The target was a coiled coil domain-containing protein from Prosthecochloris.

Target sequence: MSDKQDFRDRISNQLNVWEAQIDKLKAQIDEASADMKAEYYKKLDELKERREEVKKQFEEVRHSGESSWENLKNKVEKNTDDLKESFDSFINRLKQ

Starting antibody Fv, numbered sequentially along each chain: VH: EVQLVESGGGLVQPGGSLRLSCAASEFTLSSYEMSWVRQAPGKGLEWVSVIASSGIIDYADSVKGRFTISRDSSKNTLYLQMNSLRAEDTAVYYCARDFDYNGFQYWGQGTLVTVSS VL: DIQMTQPPSPLFASVGDRVTITCRASQSIGNYLAWYQQKPGKAPKLLIYKASTLHSGVPSRFSGSGSETEFTLTISSLQPDDFATYYCQQDSDYPLTFGQGTKVEIK

Here is the predicted structure of the unmutated complex.
Amino acid sequence: MSDKQDFRDRISNQLNVWEAQIDKLKAQIDEASADMKAEYYKKLDELKERREEVKKQFEEVRHSGESSWENLKNKVEKNTDDLKESFDSFINRLKQ
Amino acid sequence: EVQLVESGGGLVQPGGSLRLSCAASEFTLSSYEMSWVRQAPGKGLEWVSVIASSGIIDYADSVKGRFTISRDSSKNTLYLQMNSLRAEDTAVYYCARDFDYNGFQYWGQGTLVTVSS
Amino acid sequence: DIQMTQPPSPLFASVGDRVTITCRASQSIGNYLAWYQQKPGKAPKLLIYKASTLHSGVPSRFSGSGSETEFTLTISSLQPDDFATYYCQQDSDYPLTFGQGTKVEIK
């Protein structure tokens, strides 16, 4: 029970953080040089799509029965961690 | 501003059917978990059904097999098909947007369904 | 299913009173509890989610506390606009469930 609740809170909070980061990244890309804007918007769109996929997988966990919960939880955690690395990498790239 | 507007309520005899609609504006309905919540006259709130953004659907036991939730993305509208209606289904029906464990932040004004002989 | 229990209605109070409304869950729901205010003929309005987080635009006299199975909504100084029915709702597991409601009425 507490493991399930901790997982739900962590993923929900991370999804909210990314939503806010997407808004900030749009502003930063708009300030980038014209020759880099298209590449940066393409990457941002990729991150947005991956965030939506994590959200849909998270919804599956929320509605799952006990027998499938653990596999879905592990999948969501892995995909969330992978996406976090991609967001952080992109944010660091824009700082340069 | 986000708005939800229910329609389709009315008076119906036991065993009858009604289809409720909930038109959404200022957001893409299919990107959110959407629920129907009902309230019998003078009573409390009862969750009825959900359709998640992924398409996962669930129902309260009291309506399972009789009610069907659906949505039409092209019309940005949520539906509740209610069949085999009973007197105990008499209620105001609200549509509400669920927000990732952050409660129902948006509600429509409700549509009244009365099931009576 | 998780049953949510609120004290019987009505709760009588006067303007300026500190009002507390309790809510008990039949099993642990962590902090996944929401509070709603409802006035006659109107839809519910979200006040608090995740037990203690105030929803945008809600006056600061409203606060929430508790976790696991025991939760409290507090109105620090009741205003005329606060005479209404208050519902708690667990947002942890489907089916989502509400308390029976607690109506705050003028003394």
């Amino acid at each position: 029970m507490s493991d399930k609740q901790d997982f739900r809170d962590r993923i929900s909070n991370q999804l909210n953080v990314w939503e806010a980061q997407i808004d900030k990244l749009k502003a930063q890309i708009d300030e980038a040089s014209a020759d880099m804007k298209a590449e940066y918007y393409k990457k941002l769109d990729e991150l947005k799509e991956r965030r939506e996929e994590v959200k849909k997988q998270f919804e599956e966990v929320r509605h799952s029965g006990e027998s499938s919960w653990e596999n879905l939880k592990n999948k969501v955690e892995k995909n969330t961690d992978d996406l976090k690395e991609s967001f952080d990498s992109f944010i660091n790239r824009l700082k340069q | 501003e986000v708005q939800l507007v229910e329609s389709g309520g009315g008076l119906v005899q036991p065993g009858g059917s009604l289809r409720l609609s909930c038109a959404a504006s200022e957001f893409t309905l299919s990107s959110y978990e959407m629920s129907w919540v009902r309230q019998a006259p003078g009573k409390g709130l009862e969750w009825v059904s959900v359709i998640a953004s992924s398409g996962i659907i669930d129902y309260a036991d009291s309506v399972k097999g009789r009610f069907t939730i659906s949505r039409d993305s092209s019309k940005n509208t949520l539906y509740l098909q209610m069949n085999s209606l009973r007197a105990e289904d008499t209620a105001v029906y609200y549509c509400a947007r669920d927000f990732d464990y952050n409660g129902f932040q948006y509600w429509g004004q409700g549509t009244l369904v009365t099931v009576s002989s | 299913d998780i049953q949510m229990t609120q004290p019987p209605s009505p709760l009588f109070a006067s303007v300026g009173d500190r009002v507390t409304i309790t809510c008990r869950a039949s099993q642990s729901i962590g902090n996944y509890l929401a509070w709603y205010q409802q006035k006659p003929g109107k839809a519910p309005k979200l006040l608090i989610y995740k037990a203690s987080t105030l929803h945008s635009g809600v006056p600061s006299r409203f606060s929430g506390s508790g976790s696991e199975t025991e939760f409290t909504l507090t109105i620090s100084s009741l205003q005329p606009d606060d005479f209404a029915t208050y519902y708690c709702q667990q947002d942890s597991d489907y089916p989502l469930t509400f308390g029976q409601g607690t109506k705050v009425e003028i003394k």

All structures and binding outcomes here were computed predictions, and none was measured experimentally.

With VH isoleucine 56 to threonine and VL tyrosine 94 to asparagine, predicted binding came out about equal to that of the starting sequence, which remained the parent. Neither antibody could be placed reliably on the target, so there were no contacts to compare.

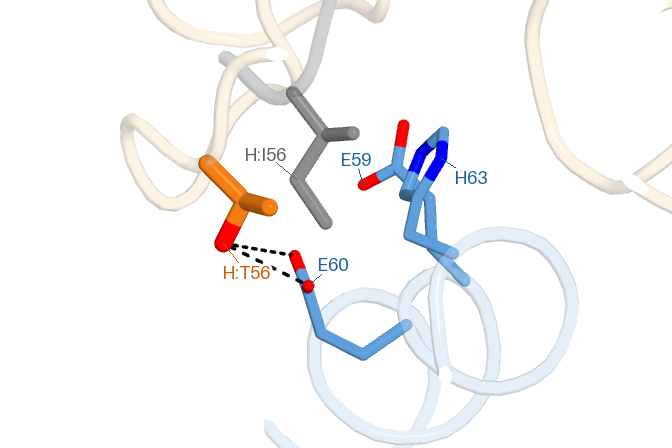
VH isoleucine 56 to threonine, with the old side chain in gray, the new one in orange and target Glu59, Glu60 and His63 in blue. Throughout, dashed lines are the polar contacts of just the one model drawn; the text follows the consensus of the predictions, so the two can differ.

The binder was changed by VH serine 54 to asparagine and VL aspartate 91 to glutamate, and predicted binding suffered. The binding orientation remained uncertain, leaving the decline unexplained, and both mutations were dropped.

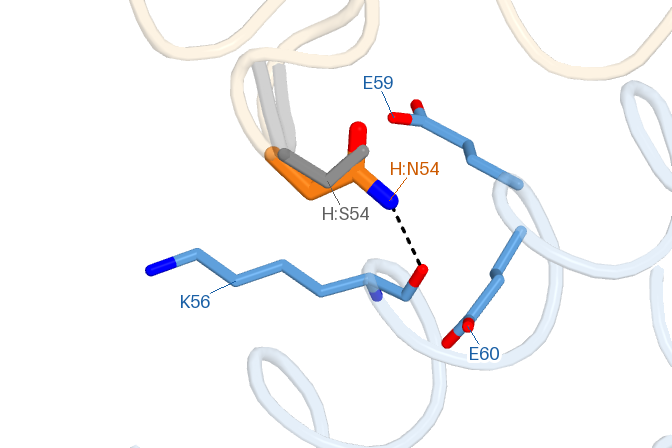
VH serine 54 to asparagine, with target Lys56, Glu59 and Glu60.

In the VL serine 28 to valine mutant, modelled binding was about as strong as in the parent sequence. This CDR-L1 mutation also yielded no dependable complex and was not kept.

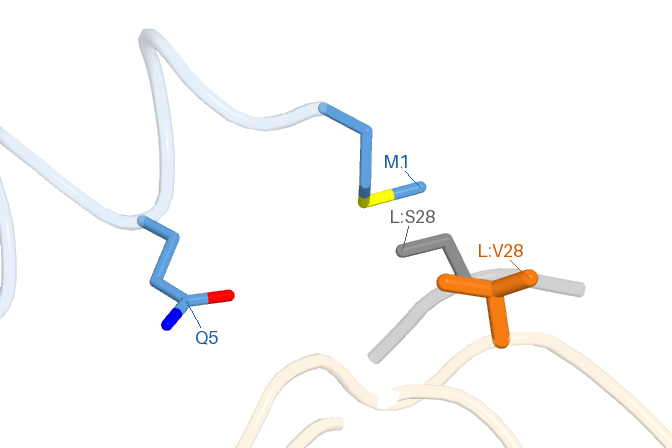
VL serine 28 to valine, with target Met1 and Gln5.

With VL asparagine 31 to threonine, predicted binding came out stronger. A credible complex now emerged, in which Thr31 of CDR-L1 lay against target Gln5 and hydrogen-bonded to it. Threonine's hydroxyl and methyl groups suit that dual role, although the earlier structure was too uncertain to show what asparagine had done. This mutant became the parent sequence.

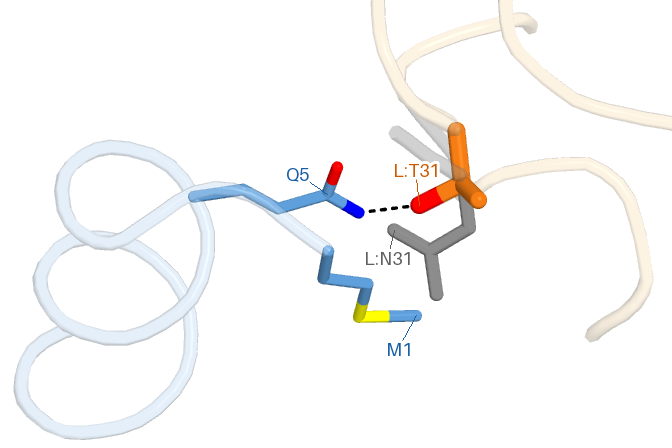
VL asparagine 31 to threonine, with target Met1 and Gln5.

Changing VH serine 54 to tryptophan had no clear net effect on computed binding. In CDR-H2, serine had touched target Lys56 and hydrogen-bonded to Glu59. Tryptophan reached further, bonding to target Glu52, but gave up the side-chain hydrogen bond to Glu59. Gains and losses here and elsewhere may have cancelled, and serine stayed.

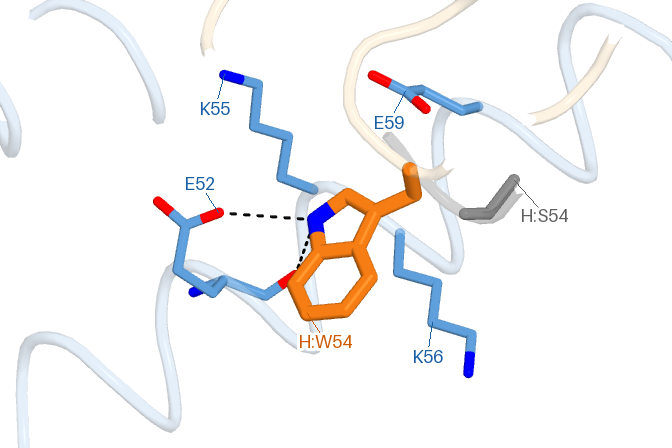
VH serine 54 to tryptophan, with target Glu52, Lys55, Lys56 and Glu59.

In the mutant combining VL serine 92 to aspartate and VL tyrosine 94 to phenylalanine, predicted binding was far stronger. Ser92 had only grazed target Arg8, whereas Asp92 formed a salt bridge and a backbone hydrogen bond with it. Phe94 rested against target Arg62 and His63, as tyrosine had. The new charge pair was a plausible cause, but neither CDR-L3 mutation was tested alone. Both were carried forward.

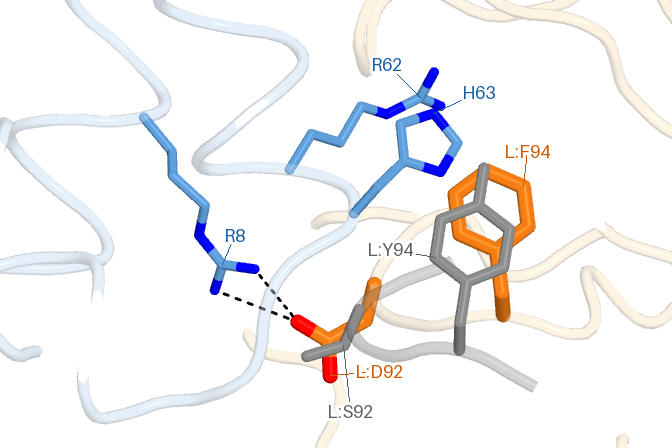
VL serine 92 to aspartate and tyrosine 94 to phenylalanine, with target Arg8, Arg62 and His63.

With VL tyrosine 32 to valine, modelled binding came out far weaker. This CDR-L1 tyrosine had covered target Gln5, Arg8 and Asp9, hydrogen-bonding to Asp9 and the Gln5 backbone. Valine lacks both the reach and the hydroxyl, and the mutant no longer settled reliably on the target. Tyr32, apparently an anchor, was retained.

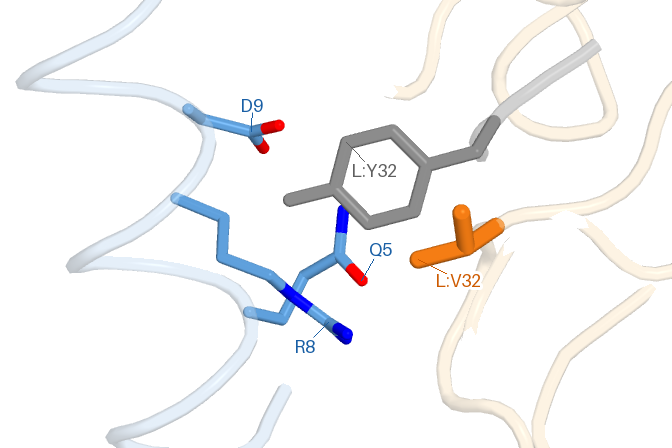
VL tyrosine 32 to valine, with target Gln5, Arg8 and Asp9.

The binder was changed by VH phenylalanine 99 to glutamine, and predicted binding improved. The CDR-H3 ring had leaned on target Asn16 and Glu19, whereas glutamine hydrogen-bonded to Glu19. An amide probably suited this polar patch better than a nonpolar ring. VH Tyr101 also gained a hydrogen bond to target Arg8, and the mutation was kept.

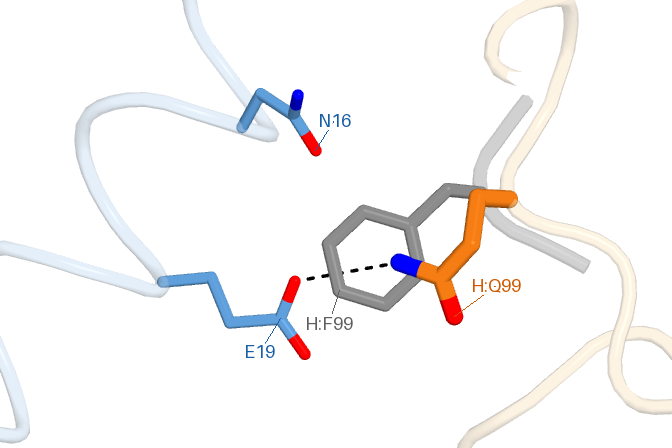
VH phenylalanine 99 to glutamine, with target Asn16 and Glu19.

In the mutant carrying VH aspartate 98 to glutamate and VL aspartate 93 to glycine, computed binding was far weaker. Either acid at VH 98 formed a salt bridge with target Arg62, and VL 93 made no lasting contact before or after. However, VH Glu33 and Val50 lost their close fit against target His63, suggesting an indirect effect. The pair was discarded.

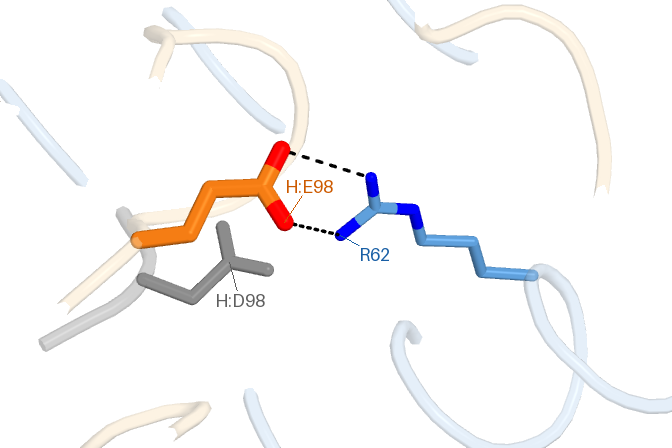
VH aspartate 98 to glutamate, with target Arg62.

With VH serine 31 to asparagine and VH glutamate 33 to valine, predicted binding came out far weaker. Glu33 had formed a salt bridge with target Arg62 and a hydrogen bond with His63, while valine merely brushed Glu59. Position 31 traded a hydrogen bond to target Glu52 for a backbone one to Lys55. Losing the acid seemed the likelier cause, though these CDR-H1 mutations were not separated. Neither was kept.

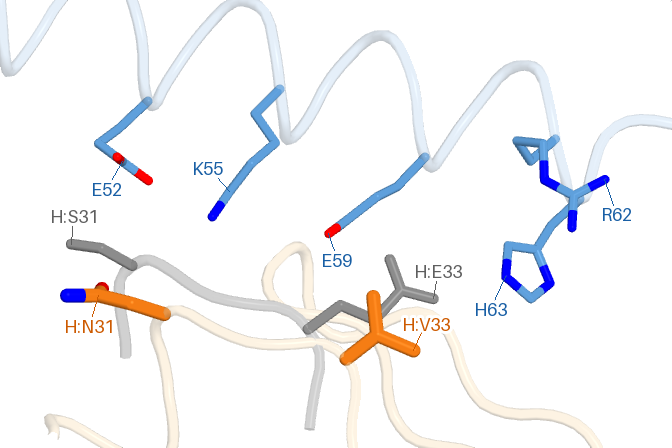
VH serine 31 to asparagine and glutamate 33 to valine, with target Glu52, Lys55, Glu59, Arg62 and His63.

Changing only VH aspartate 98 to glutamate sharply impaired modelled binding, so this CDR-H3 mutation could account for the earlier loss without VL Gly93. Its salt bridge to target Arg62 survived, but that of VH Asp100 did not, and VH Glu33 and Val50 again lost their fit against target His63. The extra methylene may have displaced neighbouring contacts. Asp98 stayed.

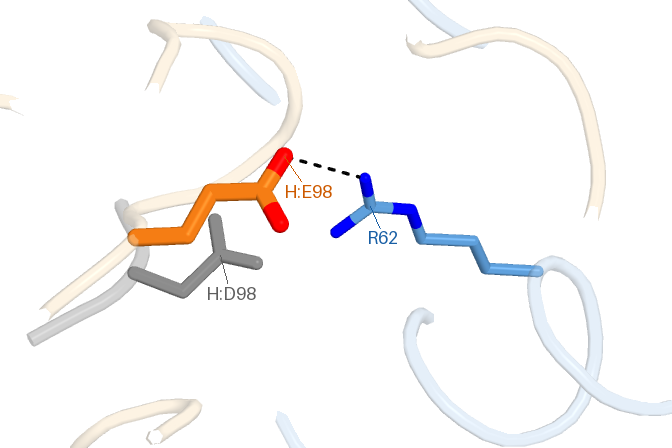
VH aspartate 98 to glutamate as a single mutation, with target Arg62.

In the mutant with VH aspartate 100 to isoleucine and VL lysine 50 to glycine, predicted binding was stronger. Asp100 had formed salt bridges with target Lys55 and Arg62 but sat near the like charge of Glu59. Isoleucine instead nestled against target Phe58 and Arg62, plausibly gaining nonpolar burial while removing repulsion. In CDR-L2, glycine gave up lysine's hydrogen bonds to target Ser12 and Asn13. Both mutations entered the parent sequence, their shares unresolved by this comparison.

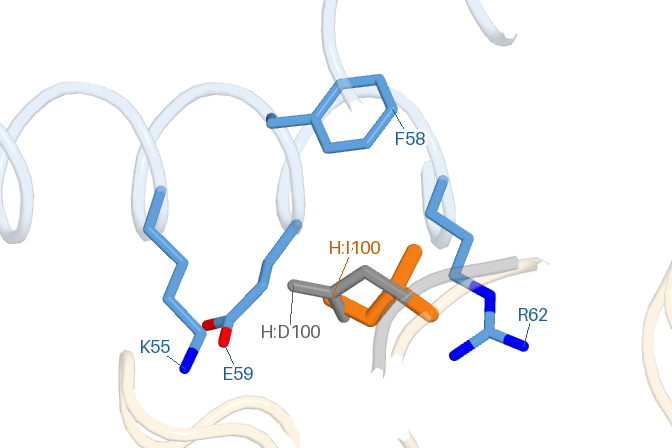
VH aspartate 100 to isoleucine, with target Lys55, Phe58, Glu59 and Arg62.

With VH tyrosine 101 to serine and VL tyrosine 32 to glutamine, computed binding came out far weaker. Tyr101 had lain across target Arg8, Phe58 and Arg62, and Tyr32 against target Gln5 and Arg8. Their replacements offered only hydrogen bonds, serine to Arg62 and glutamine to target Asp9. Lost aromatic surface probably mattered, though the cost could not be divided between the positions. Both tyrosines were retained.

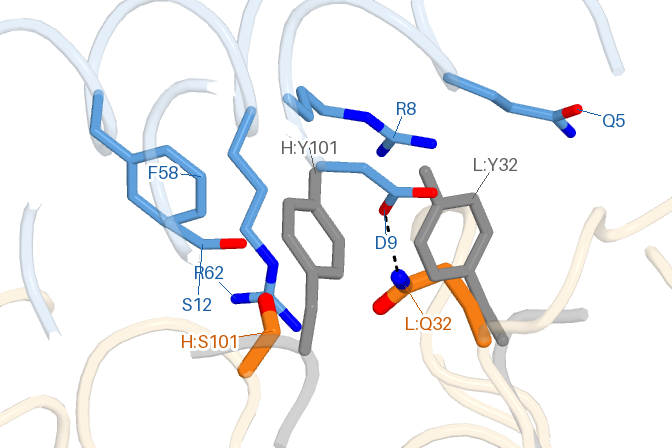
VH tyrosine 101 to serine and VL tyrosine 32 to glutamine, with target Gln5, Arg8, Asp9, Phe58 and Arg62.

The binder was changed by VH serine 53 to arginine, and predicted binding fell steeply. This CDR-H2 serine had hydrogen-bonded to target Glu59 through both backbone and side chain. Arginine formed salt bridges with target Glu52 and Glu59, but hydrogen bonds from VH Ser31 to target Lys55 and VH Tyr32 to target Glu19 disappeared. Its bulk may have shifted the adjacent loop, and it was not kept.

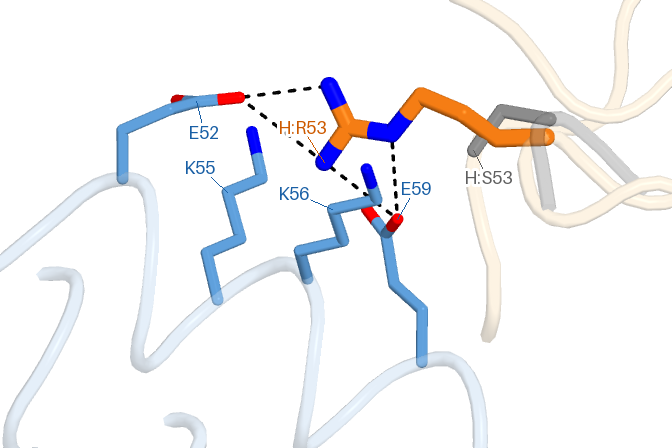
VH serine 53 to arginine, with the old binder overlaid on the new pose beside target Glu52, Lys55, Lys56 and Glu59.

In the VH isoleucine 100 to aspartate mutant, modelled binding was far weaker. Restoring the acid removed the contacts with target Phe58 and Arg62 and put a negative charge back near Glu59, without recovering the earlier salt bridges. Since VL Gly50 was unchanged, this isolated the benefit of Ile100 in that background, and isoleucine stayed.

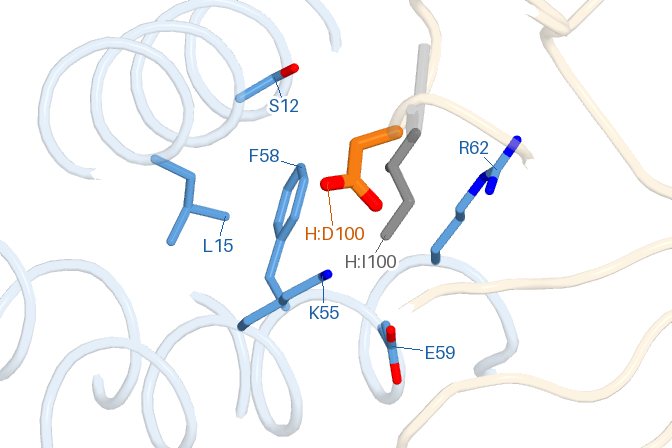
VH isoleucine 100 to aspartate, with target Ser12, Lys55, Phe58, Glu59 and Arg62.

With VH isoleucine 56 to proline, predicted binding came out far weaker. Isoleucine had touched target Glu60 and His63, while proline reached only His63. Farther away, VH Tyr32 and Gln99 lost their hydrogen bonds to target Glu19. Proline's constrained backbone may have reshaped CDR-H2 and tilted the binder. The mutation was dropped.

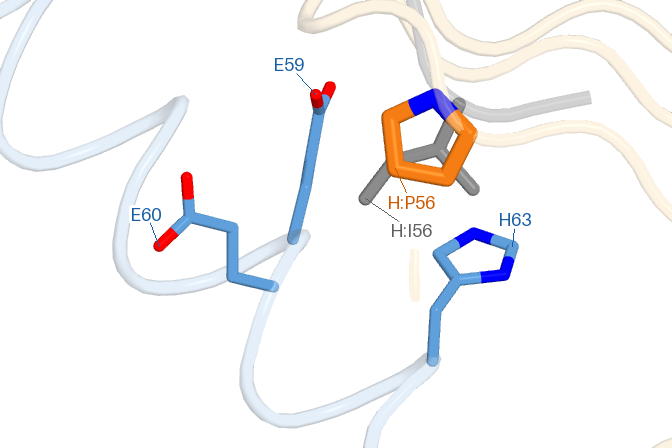
VH isoleucine 56 to proline, with target Glu59, Glu60 and His63.

The best design carried VH Gln99 and Ile100 with VL Thr31, Gly50, Asp92 and Phe94. It had a confidently modelled interface and was predicted to bind far better than the starting antibody.

Final sequence: VH: EVQLVESGGGLVQPGGSLRLSCAASEFTLSSYEMSWVRQAPGKGLEWVSVIASSGIIDYADSVKGRFTISRDSSKNTLYLQMNSLRAEDTAVYYCARDQIYNGFQYWGQGTLVTVSS VL: DIQMTQPPSPLFASVGDRVTITCRASQSIGTYLAWYQQKPGKAPKLLIYGASTLHSGVPSRFSGSGSETEFTLTISSLQPDDFATYYCQQDDDFPLTFGQGTKVEIK

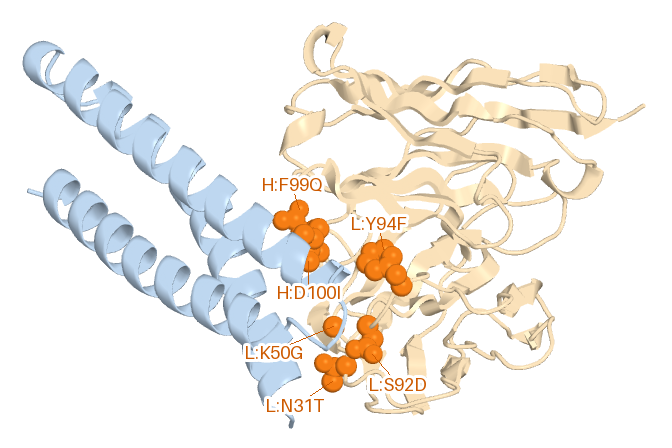
The final complex, with the target in pale blue, the binder in pale orange and side chains differing from the start as orange spheres.

Overall, the predictions favored nonpolar and aromatic side chains around target Phe58, Arg62 and His63, supplied by VH Ile56, Ile100 and Tyr101 and VL Phe94, with VL Tyr32 covering target Gln5 and Arg8. They favored well-placed acids opposite the target's arginines: VH Glu33 and Asp98 at Arg62, and VL Asp92 at Arg8. Neutral hydrogen-bonding groups suited the polar sites, pairing VL Thr31 with target Gln5, VH Gln99 with target Asn16 and Glu19, and VH Ser53 with target Glu59. Support for VH Glu33 and Tyr101 and VL Asp92 and Phe94 came only from paired mutations.

The predictions disfavored shrinking the contact tyrosines, lengthening VH Asp98, and placing arginine at VH 53, proline at VH 56 or aspartate at VH 100. A salt bridge appeared worthwhile only when it left the surrounding fit intact.